Interviewer: The target is a SnoaL-like protein from Thermosporothrix, with this sequence: MTQTTLNITTLRQAIEQENVDVLATLYADDACLTIVDTLHPPSAPLELKGKEAICDFYTDNTTRHLACTIVDEVISKEKLAFTELCQYPGGQPMLAATFLDLRDGLITRQFTIQVWDE

The starting minibinder is: MRRVRMTLKFREEDEDGDDEDGEVRSITFDLKISPSAMDLLRALLELMEEMYERAGFEIVESSIEDIDDDDD

Predicted structure:
Amino acid sequence: MTQTTLNITTLRQAIEQENVDVLATLYADDACLTIVDTLHPPSAPLELKGKEAICDFYTDNTTRHLACTIVDEVISKEKLAFTELCQYPGGQPMLAATFLDLRDGLITRQFTIQVWDE
Amino acid sequence: MRRVRMTLKFREEDEDGDDEDGEVRSITFDLKISPSAMDLLRALLELMEEMYERAGFEIVESSIEDIDDDDD
Repeated sequence: MTQTTLNITTLRQAIEQENVDVLATLYADDACLTIVDTLHPPSAPLELKGKEAICDFYTDNTTRHLACTIVDEVISKEKLAFTELCQYPGGQPMLAATFLDLRDGLITRQFTIQVWDE
Repeated sequence: MRRVRMTLKFREEDEDGDDEDGEVRSITFDLKISPSAMDLLRALLELMEEMYERAGFEIVESSIEDIDDDDD
């Protein structure tokens, strides 16, 4: 029985502890993740369709040891947003803002804008 | 490259306390970015503003300012 509301504590811990198995439990099977950054402008964003593609993305981040800290989060009845600061070991930091659409306590759509320090 | 400081300050609008109990929270981040990425950073800040407002926060300050560059 999955919960009908997203548990923000679970999401924060999964991101900060790089636990992709737990992150996977938070996404709907047909979820979509859209990323806009310098390499993926608004006219041609990175789109990851399906939970498997999303999990592969997070797995790659974990394999490369991308460390993320949730800087702040806001939650309402139907929506969750958070800001995170991420960094590779010895690399430049990245700031990301993420907006989540939820259905039945699962993420169905995620939109992230990320900006890398140069 | 430009060095910029992005700042977002906000506070809760809920009335679960005194009118002045809306503690101001802030996100401040210094970035060294190319001029071509400035529109993206502005869009990120605007998205954060909208999301925080929808969640019941009042935006106190929202800015992107050039800061001194000392890493030639």

Designer: All structures and outcomes here are computed rather than measured, with each change judged by how its predicted interface fares.

Interviewer: Is R54E, in the binder's helix, expected to increase affinity for the target?

Designer: Yes, an increase is expected. The starting binder has no reliable placement, whereas this mutant settles with E54 against target K79. Swapping a positive side chain for a negative one plausibly suits that lysine. This becomes the working design.

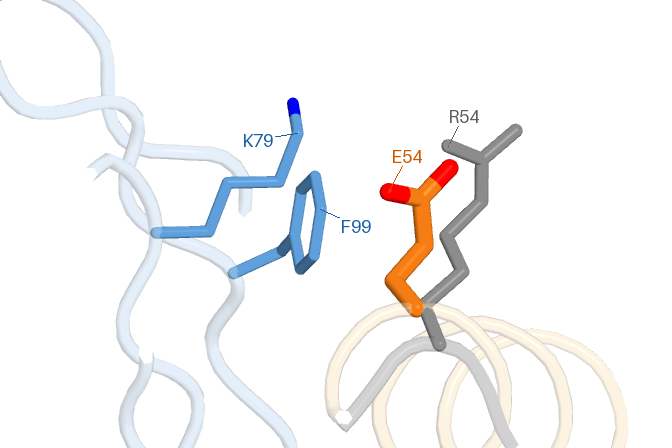
Binder replacement R54E near target K79 and F99, with the old side chain gray, the new one orange and target residues blue. The close-ups each come from a single predicted structure, whose polar contacts are dashed; the description keeps to bonds found in a majority of the models.

Interviewer: Does F10H in the first strand, with S34V in a loop, improve predicted binding over the working design?

Designer: No, it is on a par. F10 only grazes target D72, and H10 makes no lasting contact. V34 rests against target E118, which serine merely brushed, but binder E54 loses target K79. Gains and losses may cancel, and neither replacement is kept.

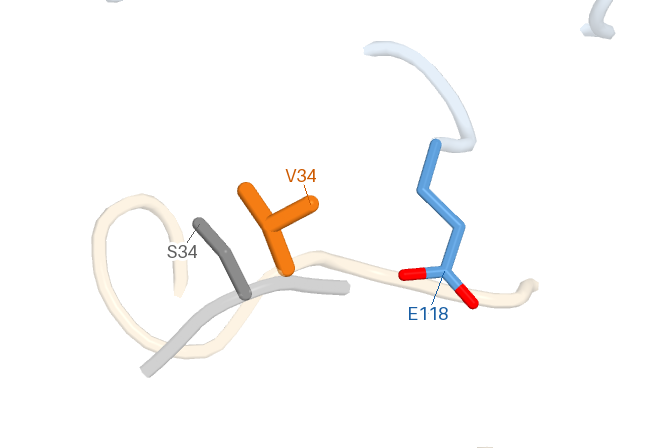
Binder replacement S34V with target E118.

Interviewer: Weaker or stronger in the prediction: the binder with F29W, in the second strand?

Designer: Weaker. F29 lies against target V71, T83 and L95, a largely nonpolar patch. With tryptophan, the binder has no dependable placement, perhaps because the double ring is too bulky. F29 stays.

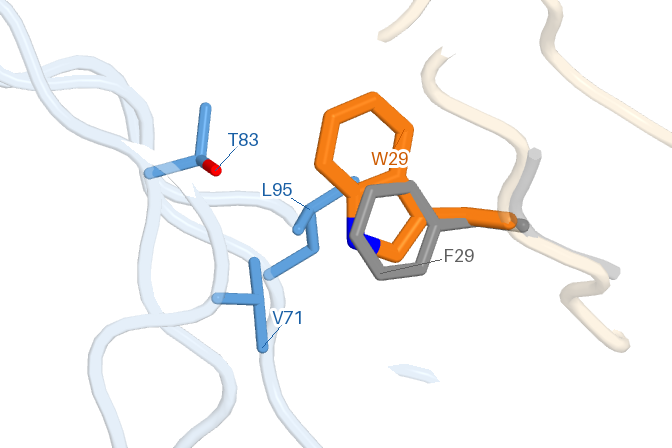
Binder replacement F29W with target V71, T83 and L95.

Interviewer: Are L40D and M51F, both in the helix, expected to increase affinity?

Designer: No, a large decrease is expected. L40 touches target D37, T38, I113 and V115, while M51 touches target A81, F82 and F99. The mutant cannot be placed with confidence. Aspartate brings negative charge near D37 and nonpolar side chains, and phenylalanine is less adaptable than methionine. Either could be responsible, and both are dropped.

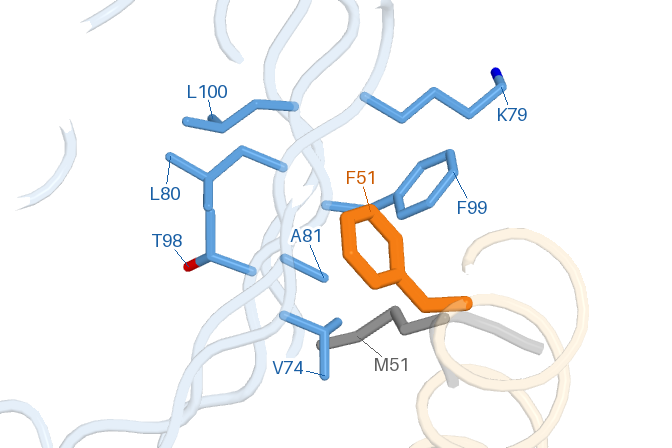
Binder replacement M51F, laid onto the earlier design's pose, with target residues including V74, K79, L80, A81 and F99.

Interviewer: Compared with the working design, does L44F in the helix improve modelled binding?

Designer: No, it declines. L44 nestles among target L95, A96, A97, I113 and V115, and with phenylalanine the binder's position becomes uncertain. Both residues are hydrophobic, so the likely problem is size or shape. Leucine stays.

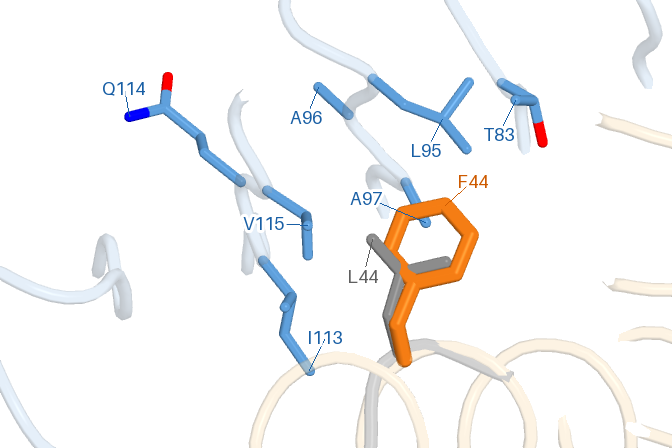
Binder replacement L44F with target residues including L95, A97, I113 and V115.

Interviewer: Is the binder with A37G, near the start of the helix, predicted to be weaker or stronger?

Designer: Much stronger. A37 skims target T38, and glycine skims T38 and V115, which hardly explains the gain. Farther along, binder L47 moves from target A97 to F99, and M51 gains target V74 and I75, although L40 and L44 give up some contact. Removing the methyl group may let the helix seat differently. A37G joins the working design.

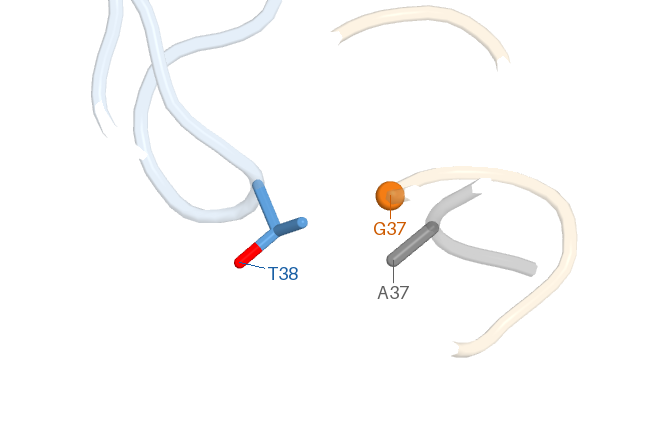
Binder replacement A37G with target T38.

Interviewer: Is R25E, in the second strand, expected to increase affinity?

Designer: No, a large decrease is expected. R25 forms a salt bridge with target D72, and glutamate puts a like charge there instead. Attraction presumably turns into repulsion, and binder M51 also loses target V74 and I75. New hydrogen bonds from binder S34 to target E118 do not compensate, so R25 stays.

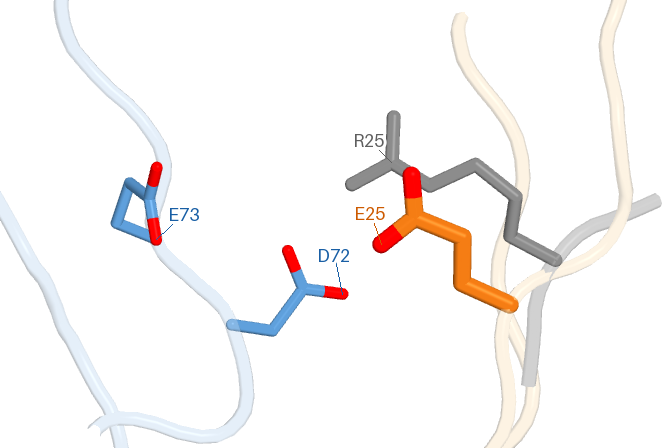
Binder replacement R25E with target D72 and E73.

Interviewer: Does M6F, in the first strand, improve predicted binding over the working design?

Designer: No, it declines sharply. M6 leans on target L95, whereas phenylalanine finds no steady partner. Binder F29 also shifts from target V71 and T83 to L85, suggesting that the rigid ring disturbs neighboring packing. Methionine is retained.

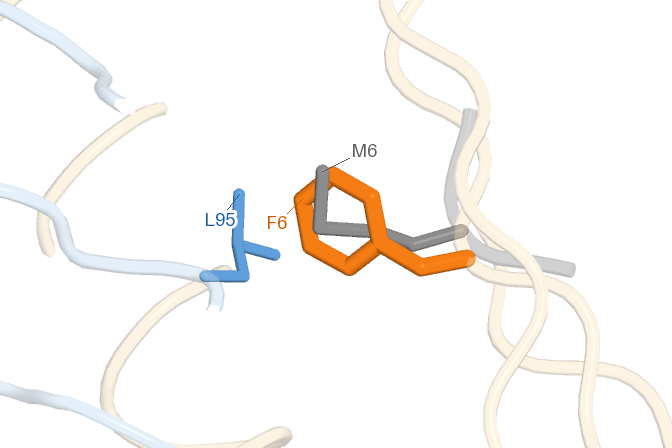
Binder replacement M6F with target L95.

Interviewer: Weaker or stronger, as computed: I33V in the second strand together with L47K in the helix?

Designer: Stronger. I33 lightly touches target V115, and valine lightly touches W116 and E118 as well. K47 lies against target F99 and F111 just as leucine did, which lysine's long hydrocarbon stem allows. The contacts offer no clear explanation, and neither replacement can be credited alone. Both enter the working design.

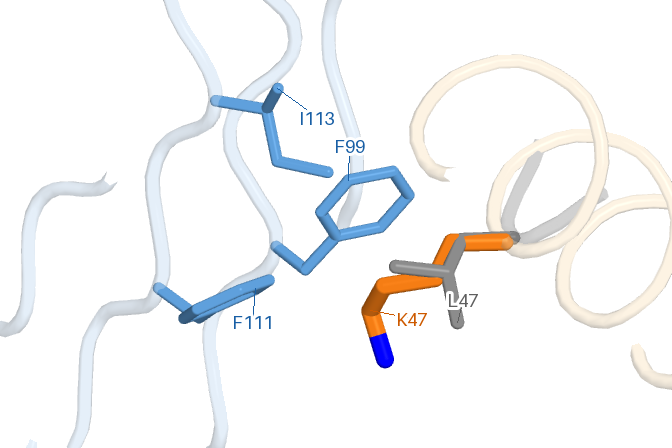
Binder replacement L47K with target F99, F111 and I113.

Interviewer: Is K32R, in the second strand, expected to increase affinity?

Designer: No, no change is expected. Both residues hydrogen-bond through their backbone to target D117, pair backbone to backbone with target E118, and rest against E118. Those bonds do not need a particular side chain, which probably explains the tolerance. K32 stays.

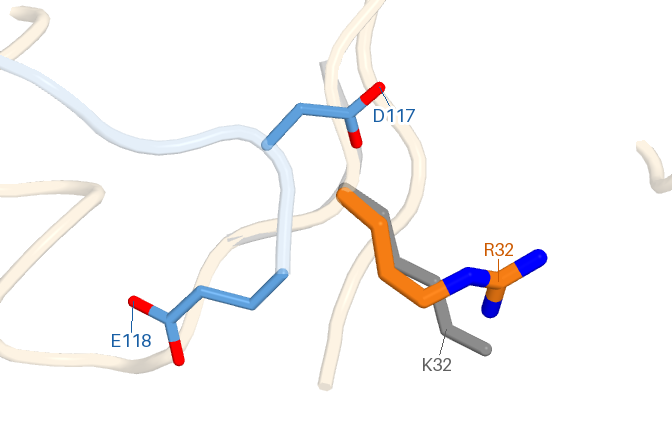
Binder replacement K32R with target D117 and E118.

Interviewer: Against the working design, does S36R at the start of the helix improve modelled binding?

Designer: No, it is on a par. Serine and arginine each just brush target T38, so the added length and charge seem to find no partner. Binder L40 picks up T38 without evident benefit, and the replacement is left out.

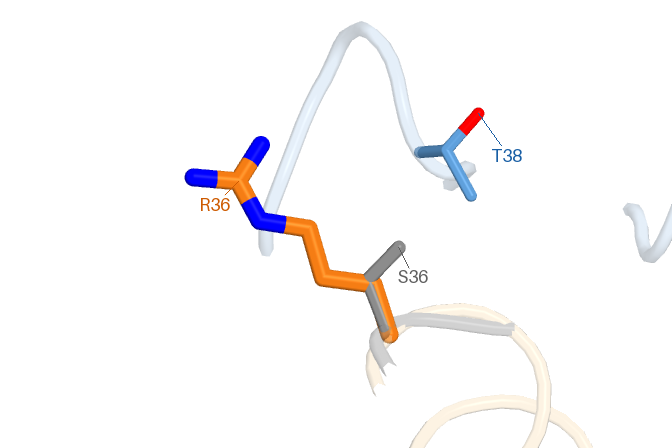
Binder replacement S36R with target T38.

Interviewer: Weaker or stronger in the prediction: the binder with Y52F, in the helix?

Designer: Much weaker. Y52 hydrogen-bonds to target D72 and sets its ring against target V74. Phenylalanine keeps the ring contact but lacks the hydroxyl and loses the bond. Binder M51 also loses target V74 and I75, and L40 loses target I113, so that bond may help position the whole helix. Tyrosine stays.

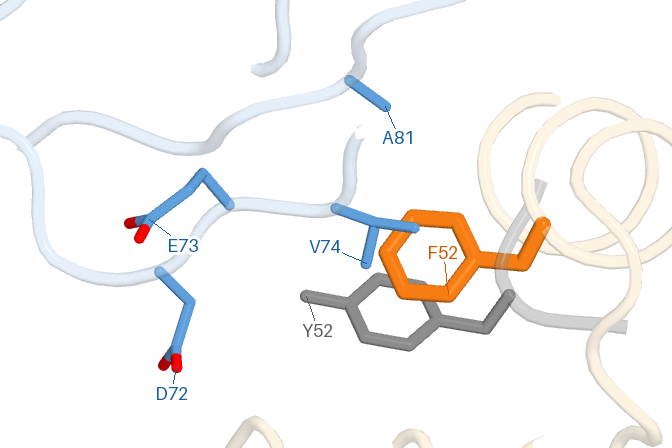
Binder replacement Y52F with target D72, E73, V74 and A81.

Interviewer: Is L31F, in the second strand, expected to increase affinity?

Designer: No, a decrease is expected. L31 contacts target L95 and D117, while phenylalanine keeps L95 and trades D117 for V115. Binder F29 loses target T83, K32 no longer rests against target E118, and K47 loses target F111. The larger ring may displace its neighbors, and it is not kept.

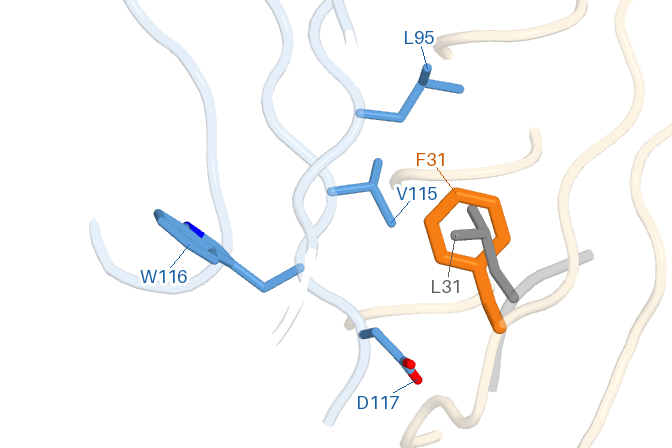
Binder replacement L31F with target L95, V115, W116 and D117.

Interviewer: Does F29V, in the same strand, improve predicted binding over the working design?

Designer: No, it is on a par. Valine keeps target L95 and exchanges V71 and T83 for L85, while binder I27 takes over V71. Taken with the tryptophan mutant, this suggests that the position tolerates shrinking better than growing. F29 remains.

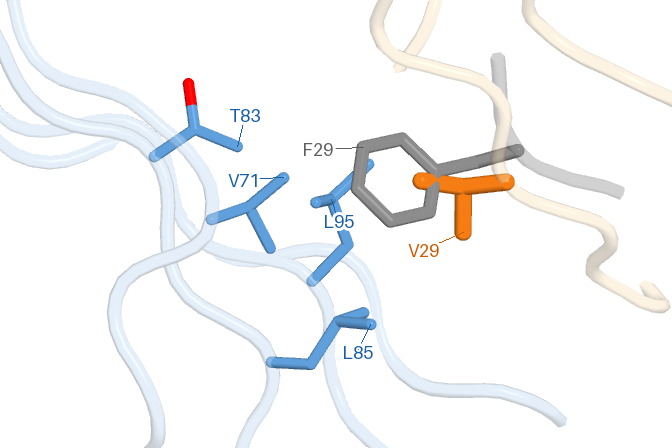
Binder replacement F29V with target V71, T83, L85 and L95.

Interviewer: Is the binder with both K32R and S36R predicted to be weaker or stronger?

Designer: Neither. R32 preserves lysine's contacts with target D117 and E118, and R36, like serine, only grazes target T38. The replacements appear as neutral together as apart, and the working design is unchanged.

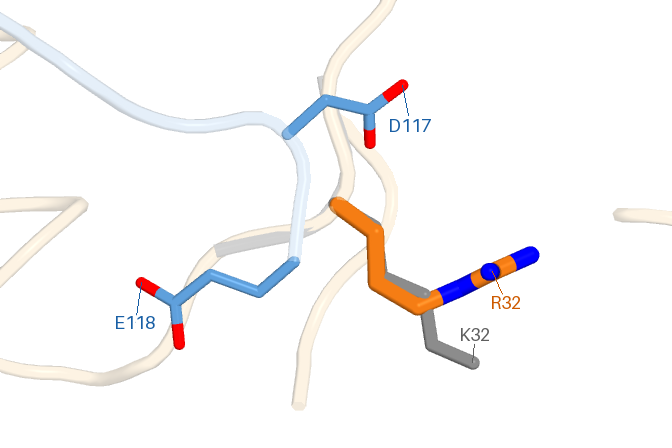
Binder replacement K32R with target D117 and E118.

Interviewer: Is L31I, in the second strand, expected to increase affinity?

Designer: No, no change is expected. Isoleucine keeps leucine's contact with target D117 and swaps L95 for V115. Phenylalanine also reached V115, so the difference may be that isoleucine matches leucine's size and disturbs less around it. L31 stays.

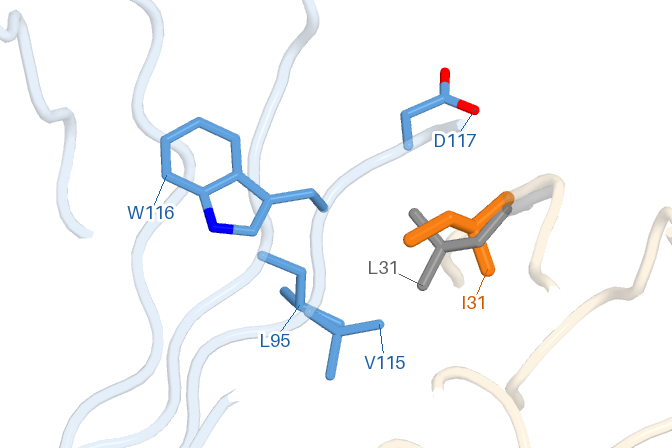
Binder replacement L31I with target L95, V115, W116 and D117.

Interviewer: Which design comes out best overall?

Designer: The one carrying I33V, A37G, L47K and R54E. It has a confidently modelled interface and is predicted to bind far better than the start. Its sequence is: MRRVRMTLKFREEDEDGDDEDGEVRSITFDLKVSPSGMDLLRALLEKMEEMYEEAGFEIVESSIEDIDDDDD

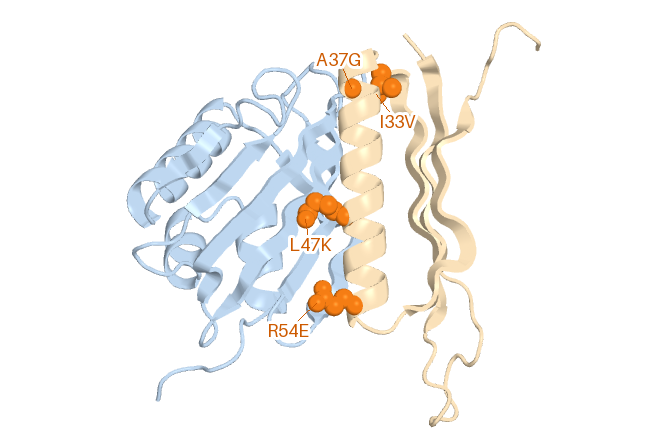
The whole final complex, with the target pale blue, the binder pale orange and side chains that differ from the start as orange spheres.

Interviewer: What does this target want from a binder?

Designer: The predictions favor nonpolar side chains of the right size across the target's strands. Binder M6, F29, L31 and L44 gather around target L95, L40 and L44 cover target I113, and M51 lies by target V74, I75 and A81. Valine at 29 and isoleucine at 31 are tolerated.

They also favor matched polar partners: binder R25 and the Y52 hydroxyl for target D72, and binder E54 for a salt bridge with target K79. The backbone at binder position 32 bonds to target D117 and E118, with either lysine or arginine. Glycine is preferred to alanine at binder position 37, and V33 with K47 is favored as a pair.

The predictions argue against bulkier aromatic replacements at binder positions 6, 29, 31 and 44, against combining L40D with M51F, and against facing target D72 with a negative charge or removing its tyrosine hydroxyl partner.